# Design review: a minibinder for a DUF4595 domain-containing protein

Target, a DUF4595 domain-containing protein: MKNYILLLLFITFLSCKAQNNIPIEKDELGISVNAPKGVYQYAFRIGEWDATHKALISRYKWKTGTGKHKVYVADNGLTFVEETLNDKGELILKITYDYIEETDSWENNYLEIATGKKIKYTTKLVDGKMVETVIYEDENAVDNITYTILDSNIHLYISQRTYGNGFSIITHAQIATKKVSN

Starting binder, 73 residues: DDDDDEEVLEMLSIEADAEAGDDEDSKALVALVEVALDLIDKFLGKVSDKEKKKVKQAFLDVVRKQDAKRRAR

The site is a largely nonpolar face of the target's strands, with R59 and Y60 on a neighbouring loop. From binder helix 2, E24 pairs with target R59, V35 and D38 meet K54, and L39 lies against T52, H53, K54 and A173. From helix 3, F59 covers target L156, I158 and A173. All structures and binding changes here are computed, and none is confirmed by measurement.

## 1. V35I, F43M, F59A

This variant is a large predicted regression from the starting design, and it cannot be placed reliably on the target. Originally, binder V35 touches target K54, W62 and I170, F43 touches I154 and I175, and F59 covers the L156 patch. Losing both aromatic rings may leave too little nonpolar contact.

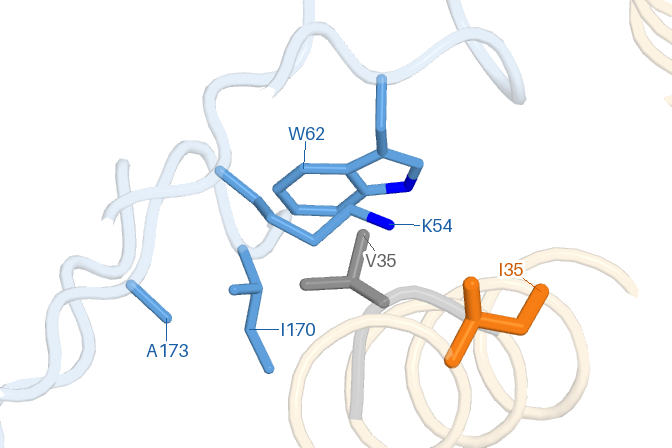
Binder V35I near target K54, W62, I170 and A173, with the old side chain gray, the new one orange and target residues blue. Here and below, any dashes link polar atoms that lie close in one sampled model; the text goes by what most predictions agree on, which may be fewer bonds.

## 2. A31Q, L32F, F43V, E51V

This form is predicted to grip the target more tightly and becomes the running best. On helix 2, Q31 meets target Y60 where alanine met W62, F32 keeps the I170 contact, and the smaller V43 retains I175 but gives up I154. On helix 3, V51 still touches target I154 without placing a negative charge beside D151. Relief of that repulsion may help, though no replacement is isolated.

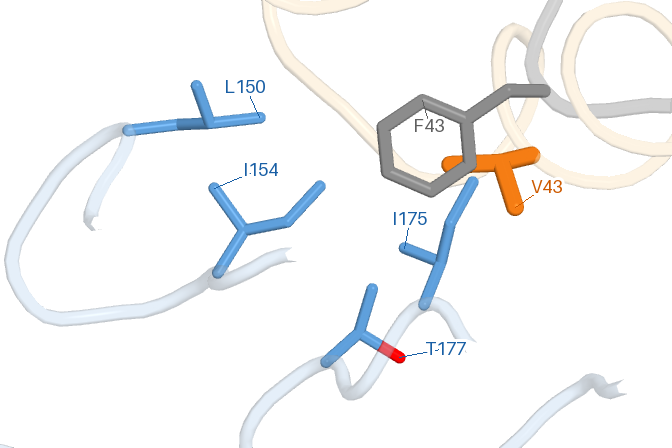
Binder F43V near target L150, I154, I175 and T177.

## 3. K27E, V35E, K42I

Carrying these replacements, the modelled complex appears far less stable than the running best, with no dependable arrangement. Previously, binder K27 rests against target Y60, V35 against K54 and W62, and K42 against T52 and T64. Glutamate at 35 could pair with the lysine, but burying its charge beside tryptophan may cost more.

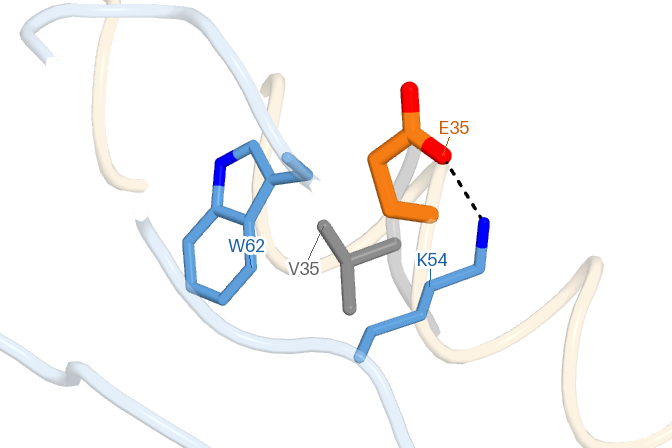
Binder V35E near target K54 and W62.

## 4. A28L, V35M, L39D

With these in place, the binder is expected to bind much worse, and its position is uncertain. Binder A28, which touches target I169, and V35 both grow larger. L39D puts a short, charged side chain where leucine spans target T52, H53, K54 and A173, plausibly the most disruptive change.

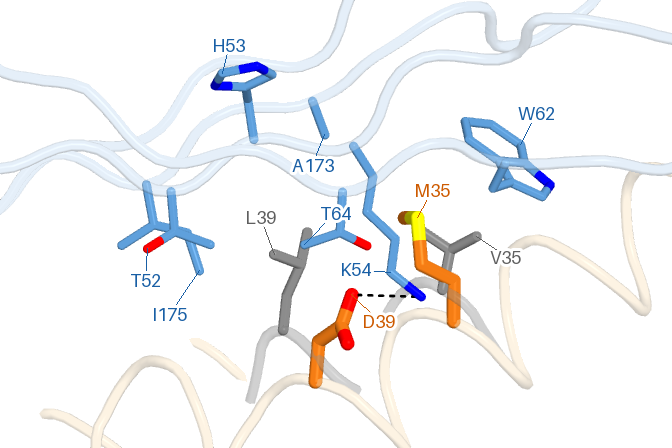
Binder L39D and V35M near target T52, K54, W62, A173 and I175.

## 5. K27Q, V51A, K69H

Predicted binding remains comparable, and the running best stays. Binder Q27 only grazes target Y60, A51 leaves I154, and H69 touches S168 without lysine's hydrogen bonds. Elsewhere, binder K46 gains a hydrogen bond to target T52 and V47 meets I154. Either these gains compensate or the lost contacts contribute little.

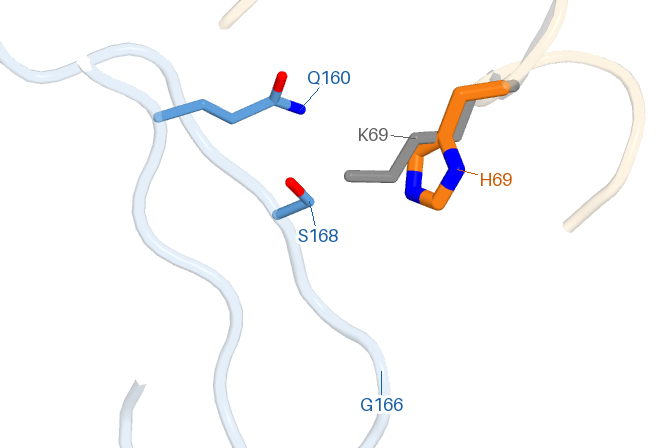
Binder K69H near target Q160, G166 and S168.

## 6. K42Y, V43Q, F59M, V62M

The prediction is a large regression from the running best, with no trustworthy binding position. On helix 2, a ring replaces the lysine beside target T52 and T64, and a polar amide replaces the valine against I175. On helix 3, methionines replace F59, which touches target L156 and I175, and V62, which skims I158 and I170. Poorer fit to these nonpolar residues is a possible cause.

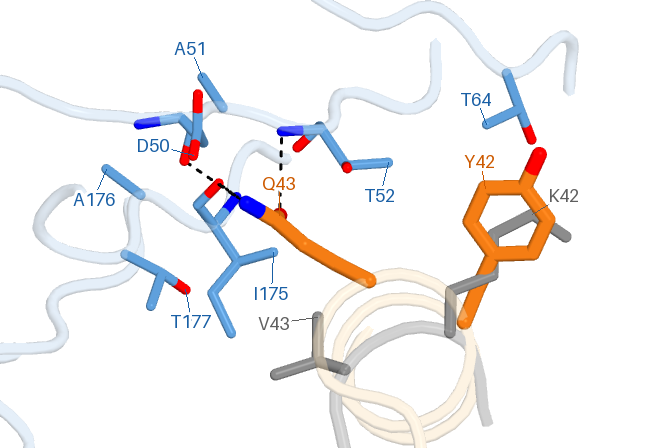
Binder V43Q and K42Y near target T52, T64, I175 and T177.

## 7. F32L, V35Q, K42F

This form is predicted to hold the target far less tightly and does not dock convincingly. Binder position 32, against target I170, returns to its starting leucine, while K42F puts a ring near T52 and T64. V35Q brings a longer, polar side chain to target K54 and W62, where compact valine may fit better.

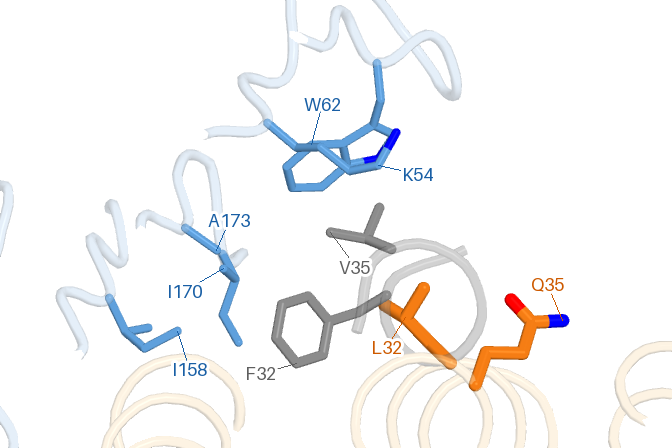
Binder F32L and V35Q, laid onto the earlier design's pose, near target K54, W62, I158 and I170.

## 8. E24W, Q31W, L39Y

With these replacements, the computed complex looks much less stable, and its geometry is unresolved. Binder E24 loses the carboxylate that hydrogen-bonds to target Y60, and Q31, also against Y60, becomes bulky. Tyrosine must fit leucine's space between target T52, K54 and A173. Together, the rings may crowd helix 2 off the surface.

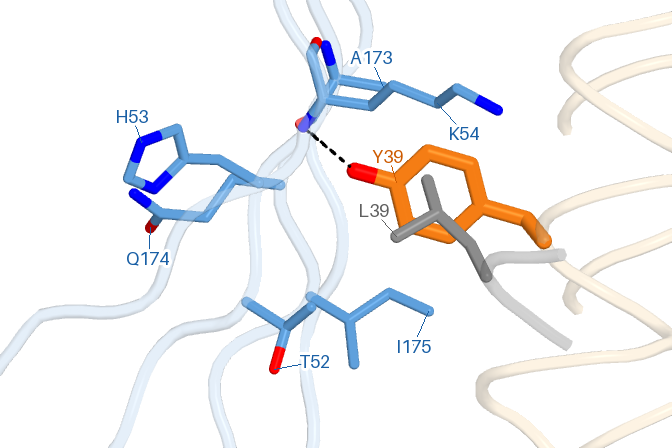
Binder L39Y near target T52, H53, K54, A173 and I175.

## 9. D49K, V55G, Q66M

The binder is now expected to bind better, and this variant becomes the running best. All the replacements lie on helix 3. Position 49 has no steady target contact before or after, and G55 only brushes target L150 and L156, where valine rested on L150. M66 gives up a hydrogen bond to target Q160 but keeps I170, a good partner for its nonpolar side chain.

Elsewhere, binder Q31 gains target W62, V43 gains T52 and L44 gains I175, while K42 leaves T52 and T64. The helices may be settling differently, but no single replacement can be credited.

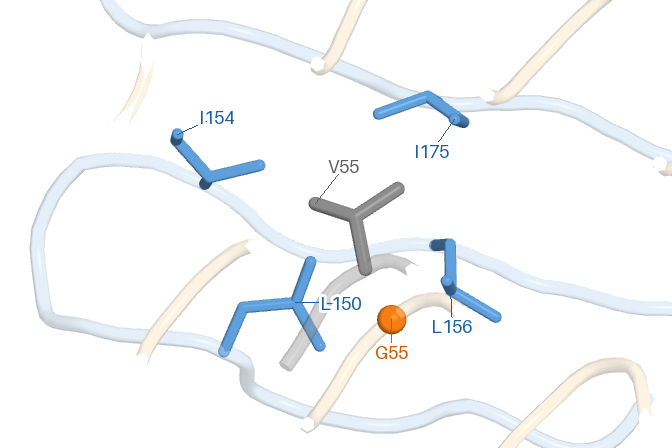
Binder V55G near target L150, I154, L156 and I175.

## 10. A28Y, D38W, L44W, F59V

Predicted binding deteriorates sharply. Binder Y28 reaches target L56, Y60, F167 and I169, and W38 spreads over T52, H53, K54 and T64, at the cost of the K54 salt bridge. Loop residue W44 loses leucine's contacts with target L150 and I175, V59 barely reaches I158, and L39 leaves T52 and K54. The added aromatic surface apparently cannot offset these losses.

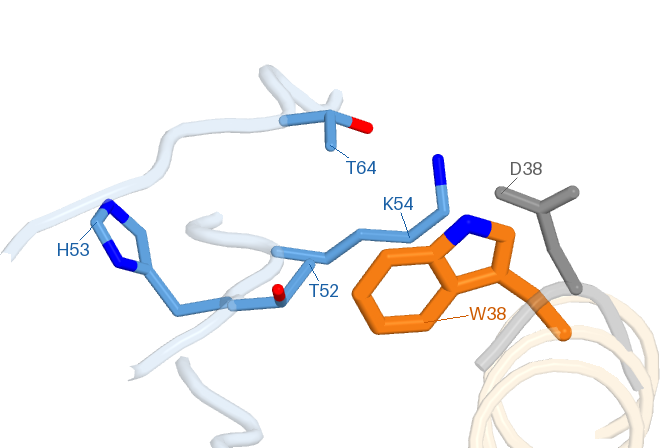
Binder D38W near target T52, H53, K54 and T64.

## 11. E15K, A20K, V43K, G55V

This variant is a large computed step back from the running best. Binder positions 15 and 20, on helix 1, stay clear of the target, and V55 regains target L150. K43 keeps T52 and I175 and adds hydrogen bonds to T177 and the D50 backbone. Meanwhile, binder F32 loses target I158 and V51 shifts from L150 to I154. Confining a charge near I175 could be costly, but the contacts do not clearly explain so large a drop.

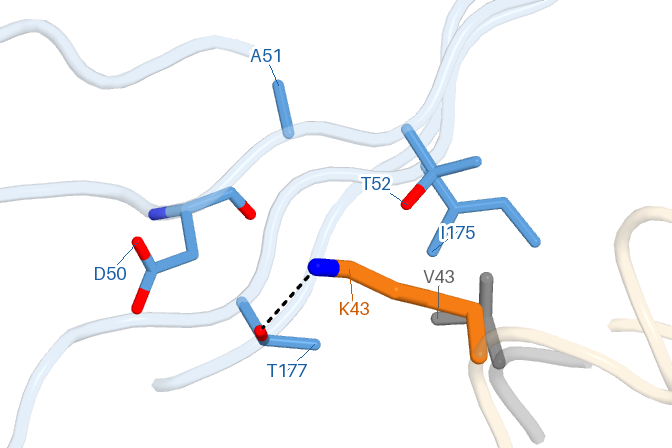
Binder V43K near target D50, T52, I175 and T177.

## 12. D38N, L44M, V51G, M66L

This form is predicted to grip far more weakly, and no credible docking emerges. Binder D38N removes the charge that pairs with target K54, and V51G removes the side chain against L150 and D151. L44M, by target L150 and I175, and M66L, by I170, keep nonpolar character but alter shape. The losses may be cumulative.

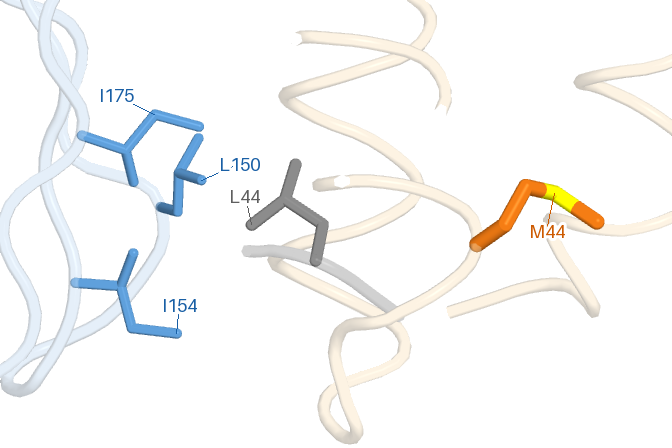
Binder L44M, laid onto the earlier design's pose, near target L150, I154 and I175.

## 13. K27I, V51Q, A58I, V62N

Carrying these, the modelled complex appears far less stable than the running best and has no reliable orientation. Binder K27I puts a branched side chain by target Y60, and A58I adds bulk against T148 and L156. V51Q and V62N bring amides to target L150 and to I158 and I170, whose side chains cannot hydrogen-bond. Helix 3 may be both crowded and too polar.

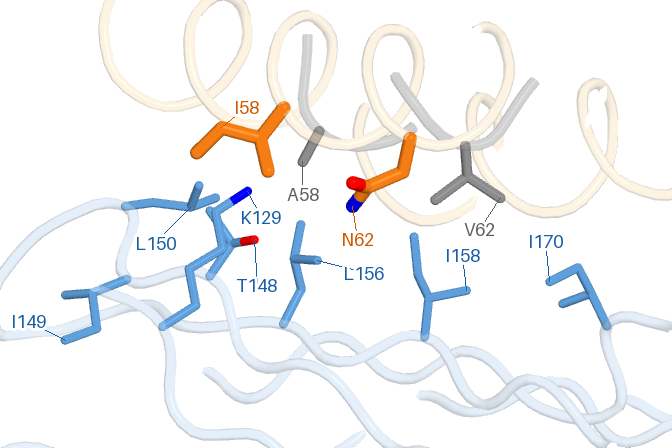
Binder A58I and V62N, laid onto the earlier design's pose, near target T148, L156, I158 and I170.

## 14. A20K, E24D, K42R, G45N

With these in place, the binder is expected to bind about the same, so the running best is retained. Binder D24 preserves the salt bridge to target R59 and adds a hydrogen bond to Y60. R42, like lysine, leaves a positive charge near target K54, and positions 20 and 45 make no steady contact. Conserving the interface charges plausibly explains the tie.

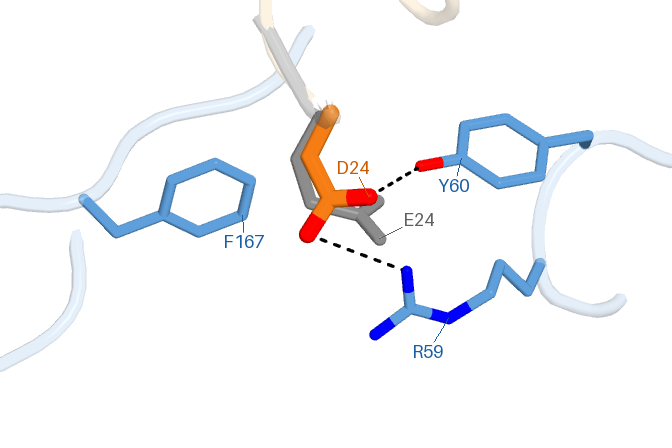
Binder E24D near target R59, Y60 and F167.

## 15. E24Q, K27I, K54G, K69H

Computed binding falls a long way. Binder Q24 trades the salt bridge with target R59 for a hydrogen bond, while I27 still touches Y60. Binder K54G removes a hydrogen bond to the target's I149 backbone and most contact with L150, and H69 leaves S168. Since variant 5 tolerates K69H, the losses at 24 and 54 are likelier causes.

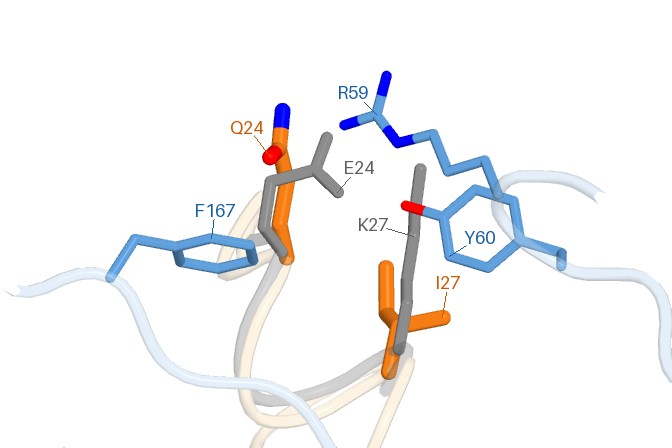
Binder E24Q and K27I near target R59, Y60 and F167.

## 16. E24D, L39I, L44K, F59I

The model shows a large regression from the running best, with the binder in a different pose. Binder D24 and I39 make no steady contact, K44 leaves target L150 and I175 to graze T177 and K178, and I59 keeps only I158. Variant 14 tolerates E24D, which suggests that the trouble lies with the replaced nonpolar residues.

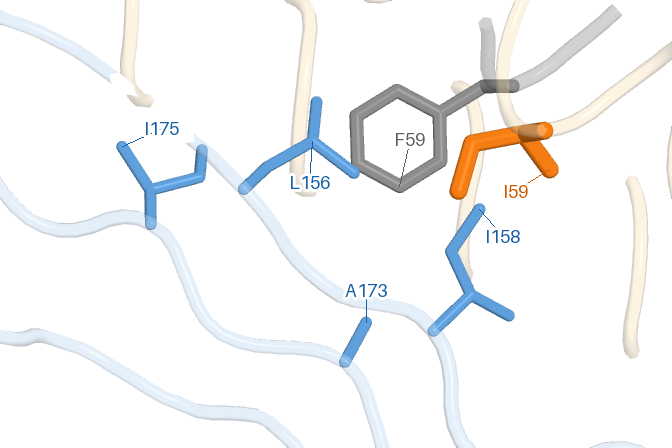
Binder F59I near target L156, I158, A173 and I175.

## 17. E24Q, L39I, V47I, F59L

This form is predicted to hold the target less tightly. Binder Q24 touches target F167 instead of pairing with R59, and I47 keeps I154. I39 retains only target I175, losing T52, K54 and A173, while L59 retains only L156. Staying nonpolar seems insufficient at 39 and 59, where shape and reach probably matter too.

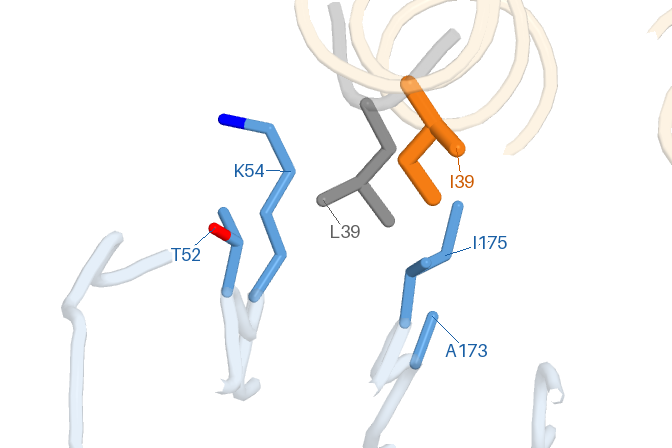
Binder L39I near target T52, K54, A173 and I175.

## 18. E24S, V51A, K69E

With these replacements, the predicted complex appears less stable than the running best. Binder S24 loses the salt bridge to target R59, A51 only skims L150 and I154, and E69 loses the hydrogen bonds to S168. Variant 5 tolerates both V51A and the loss of those bonds, so the missing salt bridge or the new charge at 69 may matter more.

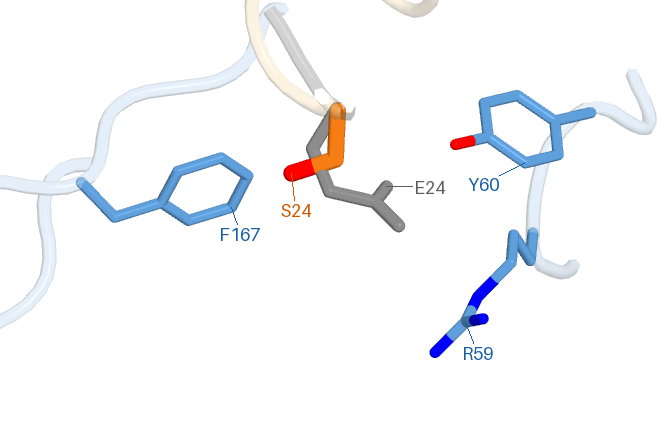
Binder E24S near target R59, Y60 and F167.

## The final design

Variant 9 is the overall best and is predicted to bind far better than the start, with a confidently modelled interface. It carries A31Q, L32F, F43V and E51V from variant 2, plus D49K, V55G and Q66M.

Final binder: DDDDDEEVLEMLSIEADAEAGDDEDSKALVQFVEVALDLIDKVLGKVSKKVKKKGKQAFLDVVRKMDAKRRAR

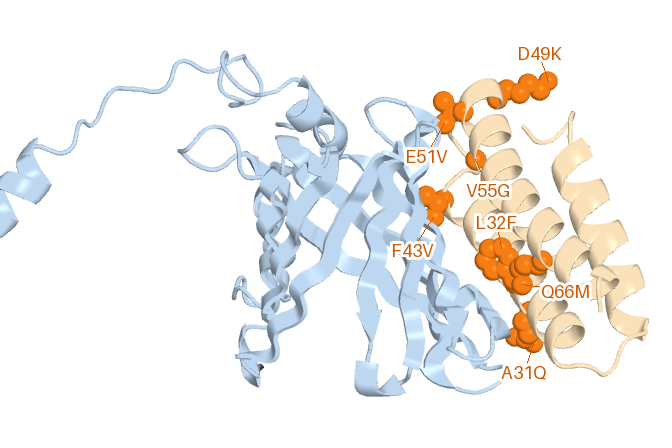
The whole final complex, with the target pale blue, the binder pale orange and side chains that differ from the start as orange spheres.

## What this target wants

The predictions favor well-fitted nonpolar side chains across the target's strands: binder V35 against K54 and W62, L39 against T52, K54, A173 and I175, and F59 against L156, I158 and I175. Every variant replacing any of these fares worse, although always alongside other replacements. Binder F32, V62 and M66 cover target I170, while V43, L44, V47 and V51 cover the region around L150, I154 and I175.

Around that core, the predictions favor an acidic residue at binder 24 for target R59, aspartate at 38 for target K54, and lysine at binder 54 for the I149 backbone. Small side chains suit 55 and 58 in the best model, and 69 seems more forgiving.

The models argue against charged or polar residues at 35, 39, 43, 44 and 62, smaller side chains at 59, and several bulky rings added at once along helix 2. An acid at 51, beside target D151, is probably best avoided too. New contacts do not appear to pay when they displace the established ones.